# Interface edits in a minibinder against a flagellar protein

The surface covered by the binder consisted of a largely hydrophobic stretch of β-sheet, with one strand edge open to backbone pairing, flanked by helices and loops carrying arginines and lysines. It belonged to a flagellar protein from unclassified Candidatus Margulisiibacteriota, and the binder was an 88-residue minibinder.

Target sequence: MKEDAIISAAQRIAAERIGISGPKQKQAVPRGEFENSLRRTLQDADMGLEFSSHAIDRLQKRNLTVSAEQLSRLNNAVNKASDKGAKESLIMVDNLAMIVSITNRKVITAMDVAGMKENVITNIDSAVIS

Starting binder sequence: SPELSREEKLIRVQELAAEARKIMKKLGITEMIFIDPDGRVVLIIDEDGRPIVDEEDVDLDEILRGLEALVGFEDDELEEAFEKKANQ

Modelled complex:
Amino acid sequence: MKEDAIISAAQRIAAERIGISGPKQKQAVPRGEFENSLRRTLQDADMGLEFSSHAIDRLQKRNLTVSAEQLSRLNNAVNKASDKGAKESLIMVDNLAMIVSITNRKVITAMDVAGMKENVITNIDSAVIS
Amino acid sequence: SPELSREEKLIRVQELAAEARKIMKKLGITEMIFIDPDGRVVLIIDEDGRPIVDEEDVDLDEILRGLEALVGFEDDELEEAFEKKANQ
């Protein structure tokens, strides 16, 4: 538990460094910062995956994040698809459906199916309660 | 019914895989892959719509929810993705 306070301080310092670049502004996270954070995560893990500008736009507009854990699972799926000789695949990770060029290791587009699952769950719950 | 048996769930997966095949043909992809929260491949649908499921570690409820969401989403988001892919 002592590390929680240290981690919180580091997060605050990192936010201040970003804010120092524009310290008087509201914390609007521009698309470039989202894209750079994603690129950094992919580079740190040495995955060789890319996201198209189109996929990044969809993720950002829908307020979706892709965690390092999700990227690791995606990378594993891309490797398995590549082993089978696939060129393009639709890969599902949690609520993310991604069309991936396996050959280029590039996510072409992405979508979130959570809204549809949430609506279906609500309907099912209503029927079960009655 | 409130619950499906495991056998009934597998039959439902096969039915949804046939619909997923139509989506795959429209997108020009040869494979659909499902990953569980542990990062394991739990379902592969091949070009012919044949599902391959690892029964030992598979949460069929999770697979069904993902497949039903995807198939039910076809009219709006998949059409958009298909159109954009065609305009590369």

All structures and effects reported here were computed with a structural model and, although plausible, have not been checked by measurement.

In the starting complex, binder residues E31, I33 and I35, in and just before the first strand, made backbone hydrogen bonds with target L90 and M92. The binder's second helix lay against target L90 and V113, and its third helix presented E77 and E80 to target arginines. A script chose the edits. Each mutant was compared with its parent, the best design at that point, and replaced it only if predicted to bind better.

## The paired strand and the flanking helices

The predicted effect of F34→L/I35→L/E80→A/K84→F was to reduce binding relative to the parent. Binder F34 had rested on target M92, and I35 on target R73 and A77. In the third helix, E80 had formed a salt bridge with target R58, while binder K84 lay against target H54, near the like charge of R58. The mutant could not be placed reliably on the target, so its contacts were unknown and no single edit could be blamed. It was discarded.

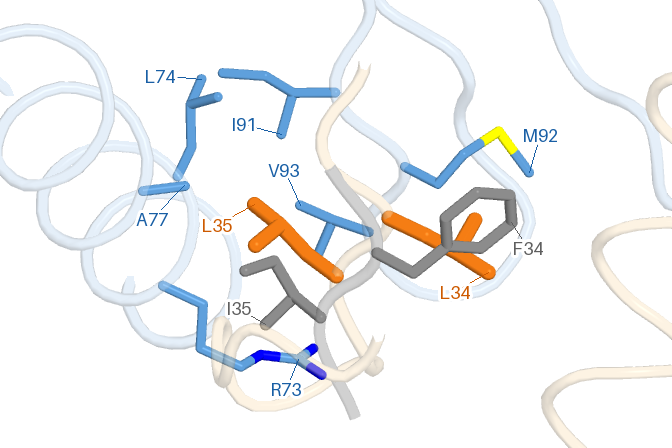
I35→L and F34→L are laid onto the parent's pose near target R73, A77 and M92, with old side chains in gray, new ones in orange and target residues in blue. In every panel, a dashed line is a polar contact in that particular model; a bond that most other predictions lack is treated as absent in the text.

Put simply, T30→D/G66→M/F73→L/A86→L was predicted to leave the binder holding the target about as tightly as before. Binder T30 had only grazed target K87 and E88, whereas D30 hydrogen-bonded to the backbone of both. M66 settled against target M92, which glycine had scarcely reached, and L73 kept the contact with target M111 while exchanging M116 for V113. Binder position 86 made no lasting contact in either form, and E80 gained a salt bridge with target R62. The added contacts brought no net benefit, possibly because gains and costs cancelled, and the parent was retained.

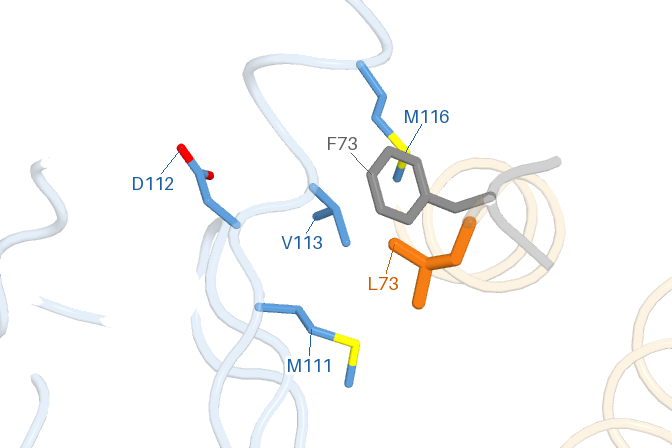
F73→L is shown with target M111, D112, V113 and M116.

The affinity of the single mutant K84→F was estimated to be lower than that of the parent. The edit removed a positive charge from the binder near target R58 and offered an aromatic ring to target H54, both reasonable changes on chemical grounds. Even so, the model found no dependable arrangement for the complex. A rigid, bulky ring may have fitted this site poorly, and the edit was dropped.

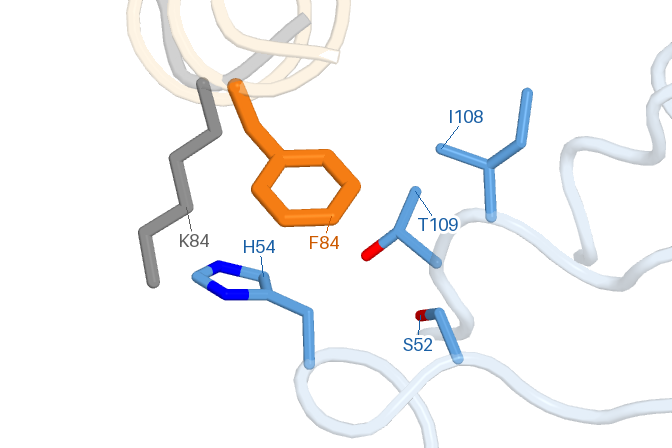
Binder K84→F is laid onto the parent's pose beside target S52, H54, I108 and T109.

When A69→E/L78→F/A81→D/K84→A was introduced, the modelled complex was weaker. In the parent, binder A69 had touched target V113 and K117, L78 had leaned on target M111, A81 had brushed target I99 and T109, and K84 had met target H54. The mutant's position on the target was uncertain. Placing carboxylates beside mostly nonpolar residues may have been costly, as may the larger ring at position 78, but these effects were not separated. The set was not kept.

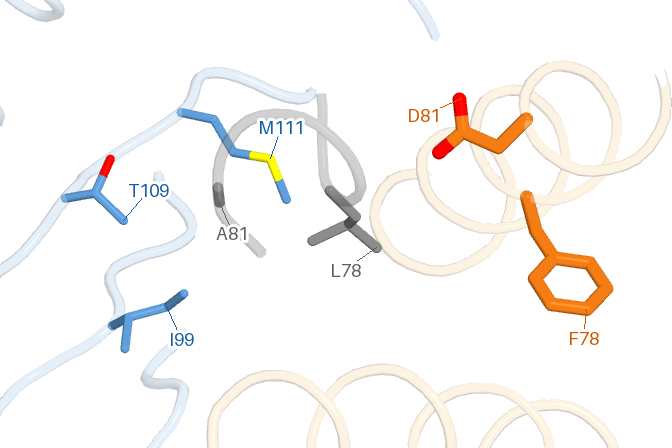
Binder L78→F and A81→D are laid onto the parent's pose with target I99, T109 and M111.

For D36→N/I44→Y/R65→Q/K85→R, binding probably deteriorated, according to the model. Binder D36 had hydrogen-bonded through its backbone to target R73, and I44 had lain along target K84. R65 had only skimmed target K117, while K85 had formed a salt bridge with target E88. Asparagine and arginine could in principle have preserved the backbone bond and the salt bridge, but no well-defined complex emerged to show whether they did. The cause remained open, and the parent stood.

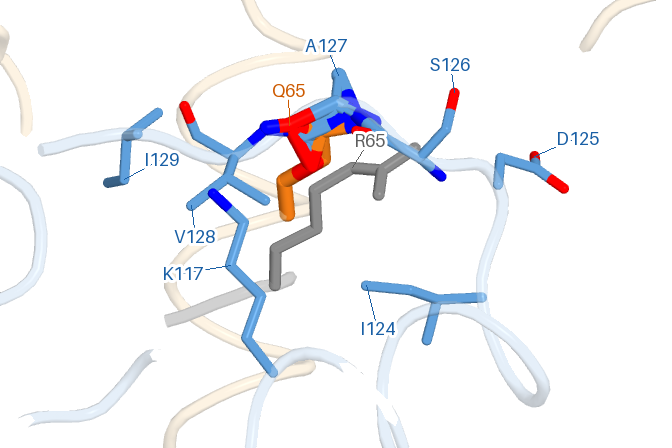
R65→Q is shown with target K117 and the segment from I124 to I129.

What E77→L did to predicted binding was lower it. Binder E77 had formed salt bridges with both R58 and R62 of the target, which leucine cannot do, and the mutant had no reliable placement. Since this was the only edit, the loss suggested that the arginine pair needed an acidic partner on the third helix. Glutamate was retained.

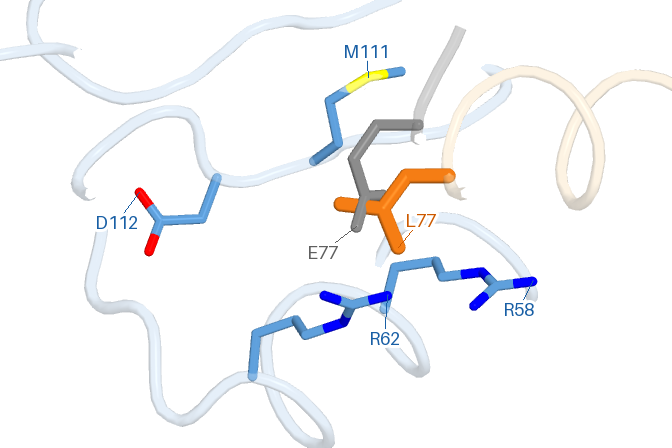
E77→L is shown with target R58, R62, M111 and D112.

## The first strand and the loop leading into it

In short, I29→A was expected to loosen the binder's hold on the target. Binder I29 had packed against target E88, S89 and L90, just ahead of the paired strands. With alanine there, the model could not settle on a binding mode. A methyl group was probably too small to cover this patch and support the loop, and the edit was rejected.

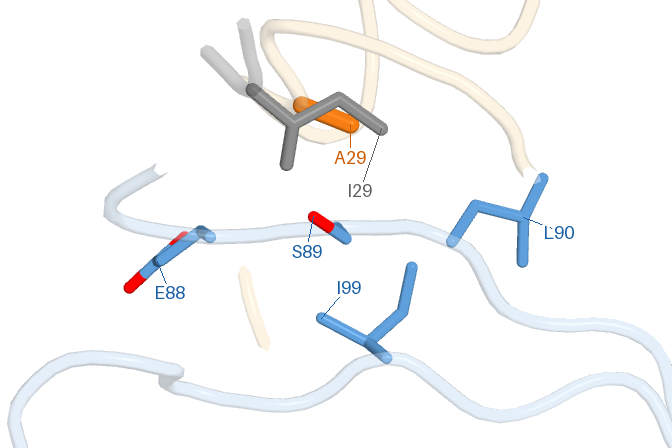
I29→A is shown with target E88, S89, L90 and I99.

With T30→D alone, affinity was estimated to be higher than the parent's. Where threonine had made only glancing contact, binder D30 lay against target A86 and K87, hydrogen-bonded to the backbone of K87 and E88, and paired its own backbone with E88. Neighbouring binder E31 also came to touch target A86. A short carboxylate side chain is a good acceptor for exposed backbone amides, so aspartate probably fastened the two loops together. The result also implied that the accompanying edits had masked its benefit in the earlier combination. This mutant became the parent.

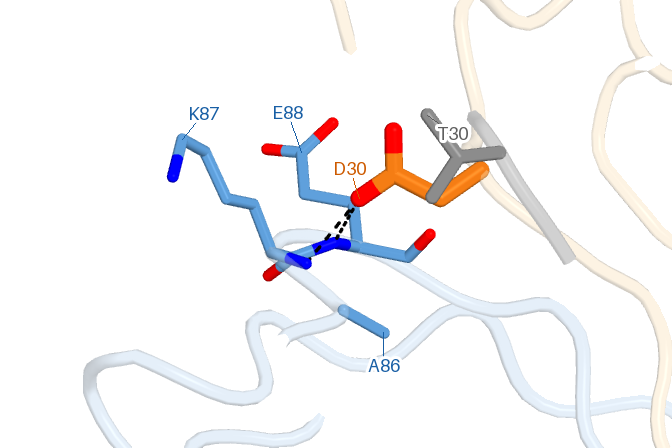
T30→D is shown with target A86, K87 and E88.

Introducing I29→R/I33→T/P37→Q/F73→H gave a far weaker predicted complex. Binder I29 had covered target E88 to L90, I33 had nestled against target A81 and I91 from the middle of the paired strand, and F73 had contacted target M111. P37 had been at the edge of contact with target E69 and R73. No trustworthy structure was obtained for the mutant. Making several hydrophobic contact residues polar at once was a plausible cause, although the share of each was unknown. None was carried forward.

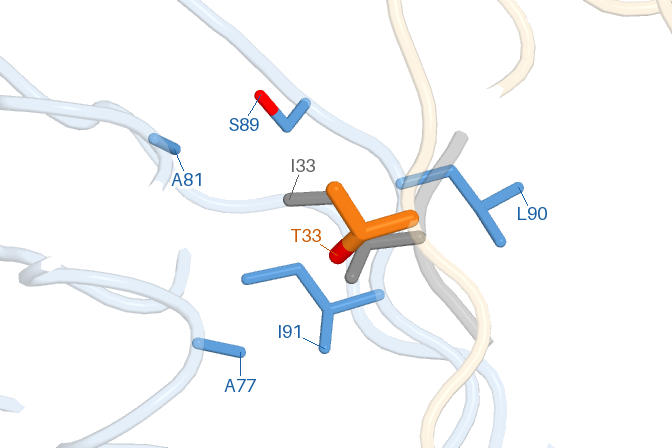
I33→T is laid onto the parent's pose among target A77, A81, L90 and I91.

For I35→V, the model indicated that binding probably improved. Binder V35 kept the backbone hydrogen bond with target M92 and the contact with R73, but touched V93 in place of A77. Binder V41 took up the contact with target A77. Valine retains the β-branching that suits a strand while being one carbon smaller, which may have let the strand seat more closely. The edit joined T30→D in the parent.

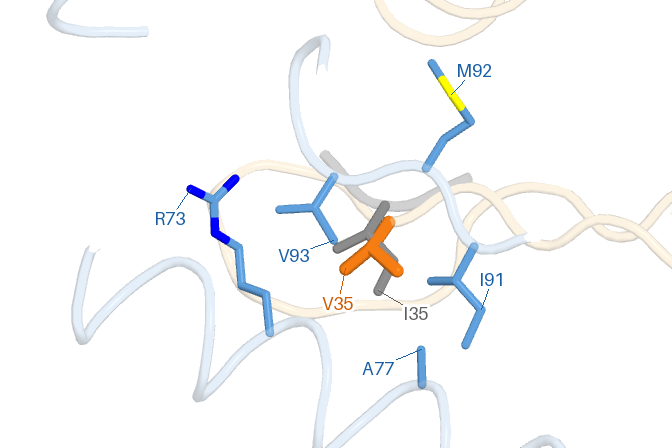
I35→V is shown with target R73, A77, I91, M92 and V93.

## Outlying positions and the charged rim

I11→R did essentially nothing to computed binding. Position 11, in the binder's first helix, had no persistent contact with the target as either isoleucine or arginine. That was consistent with a large chemical change having so little effect, and the parent was unchanged.

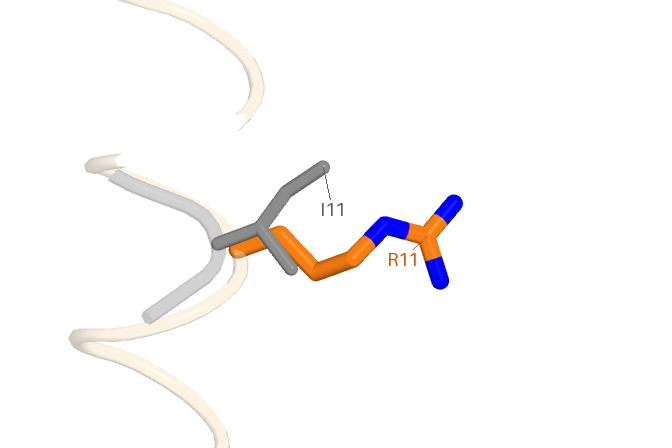
I11→R is shown on the binder, with no target residue near enough to be drawn.

Put simply, E56→D left the binder's predicted grip much as it was. This loop position did not engage the target with either acidic side chain. Elsewhere, binder K85 gained a contact with target I108, while F73 lost target V113 and F82 lost target M111. These shifts had no evident net effect, and the mutant was not adopted.

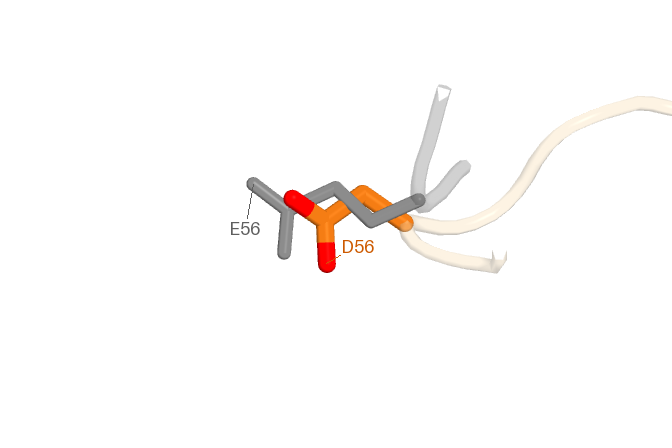
E56→D is shown with the parent laid onto the mutant's pose and no target residue within drawing range.

The estimated affinity of D54→E/D76→E/K84→A exceeded that of the parent. Binder E54 preserved the salt bridge that aspartate had made with target K80, and position 76 stayed out of steady contact. Binder K84 had no stable partner in this parent, whereas A84 sat against target H54 and T109. The binder also shifted on the target: E77 and E80 regained salt bridges with target R58, F73 reached target D112, and F82 left target I99 and M111.

A small, uncharged residue at binder position 84 may have allowed the third helix to approach the target's arginines, which would fit the poor prediction for phenylalanine there. However, K84→A was never tested alone and had also appeared in an unfavorable combination, so the gain belonged to the three edits together. All were carried forward.

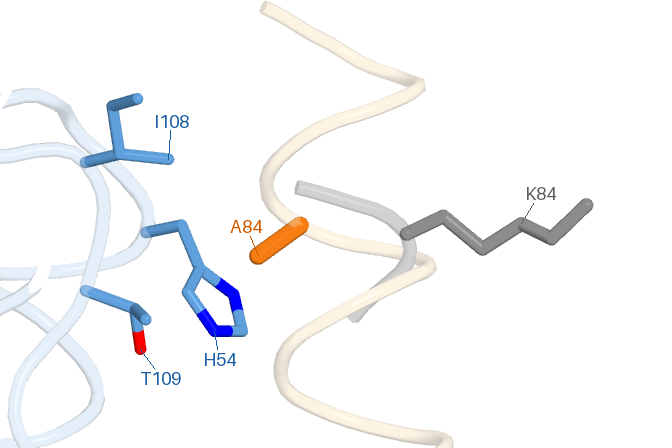
Binder K84→A is shown with target H54, I108 and T109, with the parent laid onto the mutant's pose.

For E55→V, modelled binding probably persisted unchanged. Neither side chain at this binder loop position held on to the target. At a distance, binder I29 exchanged target E88 for S89 and I99, E31 gained a salt bridge with target K84, and F73 lost target D112. The rearrangement offered no clear advantage, and the parent was kept.

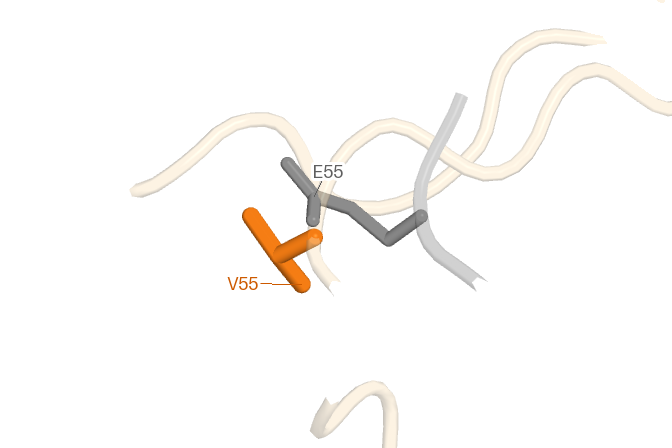
E55→V is shown on the binder, with no target residue close enough to appear.

## Side chains over and around the target's sheet

The computed effect of L27→I/M32→L/I44→E was a large reduction in binding. Binder I27 made fuller contact with target I99 than leucine had, L32 remained on target L90, and E44 added a salt bridge to the existing contact with target K84. Binder E31 also paired with that lysine but lost its hydrogen bond to target S89. F73 exchanged target D112 for M116, and K85 packed against target E88. These contacts did not explain so large a loss, although they showed that extra salt bridges did not guarantee a better prediction. The mutant was discarded.

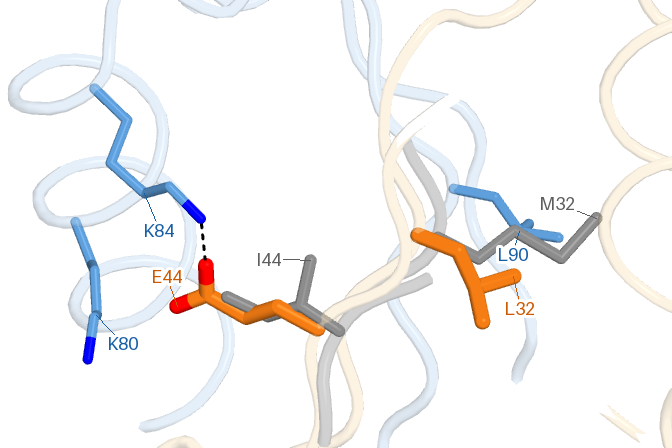
I44→E and M32→L are shown with target K80, K84 and L90.

When G66→A was introduced, the predicted complex was much weaker. Both glycine and alanine, in the binder's second helix, made only marginal contact with target M92. Adjacent binder R65 lost its hydrogen bond to target N95, while I29 and K85 gained contacts with target S89 and E88, respectively. Simple crowding was a doubtful explanation, because the larger methionine had been tolerated here, albeit in an earlier parent and alongside other edits. The size of the loss went unexplained, and glycine stayed.

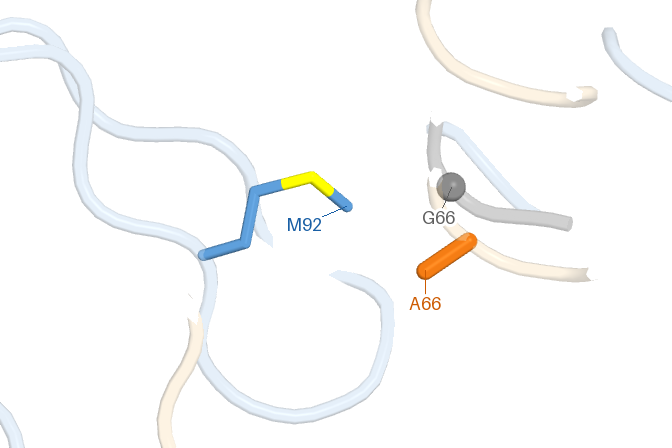
G66→A is shown beside target M92.

For A20→I/I29→L/E56→D/F73→L, the prediction was that binding probably improved. Binder positions 20 and 56 had no sustained target contact before or after. L29 kept target E88 and reached I99 in place of L90, while binder M32 extended its packing to target M92. L73 retained target V113 but gave up the contacts that phenylalanine had made with M111 and D112. Unlike alanine, leucine preserved hydrophobic bulk at position 29 and may have fitted the sheet better than isoleucine. Only E56→D had been examined alone, with little effect, so no individual edit could be credited. All four entered the parent.

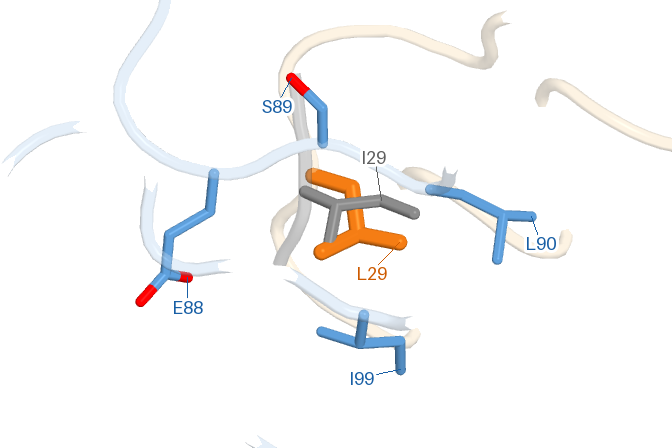
I29→L is shown with target E88, S89, L90 and I99.

The affinity of F34→I/R65→A/K85→V/Q88→N was estimated to fall below the parent's. Binder I34 still touched target M92, and N88 still touched target I108. However, A65 lacked arginine's hydrogen bond to target N95, and V85 kept target I99 while losing I108 and the salt bridge with E88. Binder A69 gained target M116, but G39, V41 and I44 lost their contacts with target N76, A77 and K84, respectively. Removing two long side chains with polar partners may have loosened the interface, although neither edit was isolated. The parent was retained.

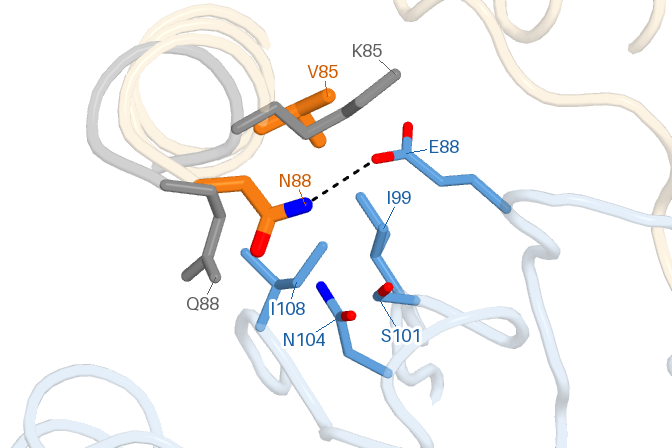
K85→V and Q88→N are shown near target E88, I99 and I108, with the parent laid onto the mutant's pose.

## The interface as a whole

The best design carried A20→I/I29→L/T30→D/I35→V/D54→E/E56→D/F73→L/D76→E/K84→A. It was predicted to bind far better than the starting design, and its interface was modelled with confidence.

Final binder sequence: SPELSREEKLIRVQELAAEIRKIMKKLGLDEMIFVDPDGRVVLIIDEDGRPIVEEDDVDLDEILRGLEALVGLEDEELEEAFEAKANQ

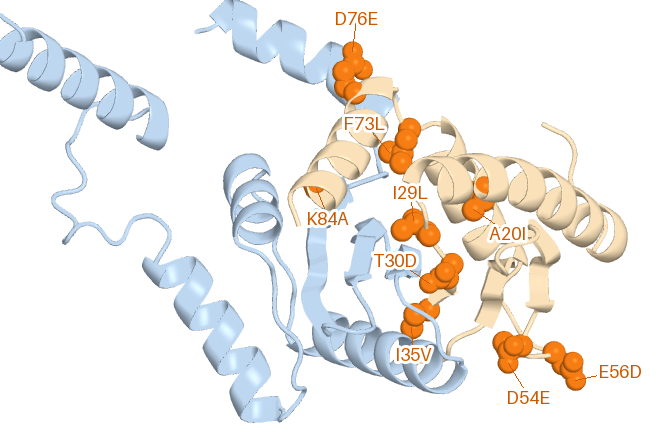
The whole final complex is shown with the target in pale blue, the binder in pale orange and the side chains that differ from the start as orange spheres.

The predictions favored a binder strand paired with the backbone of target L90 and M92 and carrying hydrophobic side chains at positions 32 to 35. The clearest gains, each from a single edit, came from aspartate at binder position 30, bonded to the backbone of target K87 and E88, and from valine at 35, against target R73 and V93. Binder position 29 favored a substantial aliphatic residue, either isoleucine or leucine.

Around this core, the predictions favored complementary charge: binder E77 and E80 facing the target's R58 and R62 patch, an acid at 54 facing target K80, and K85 facing target E88. Of these, only E77 was tested individually. The best design also had a small residue at binder position 84, against target H54 and T109, and an arginine at 65 reaching target N95. The individual changes to avoid in the binder were alanine at 29 or 66, leucine at 77 and phenylalanine at 84. On the weaker evidence of combined edits, the predictions also disfavored polar or charged replacements for the hydrophobic contact residues at binder positions 29, 33, 44 and 73.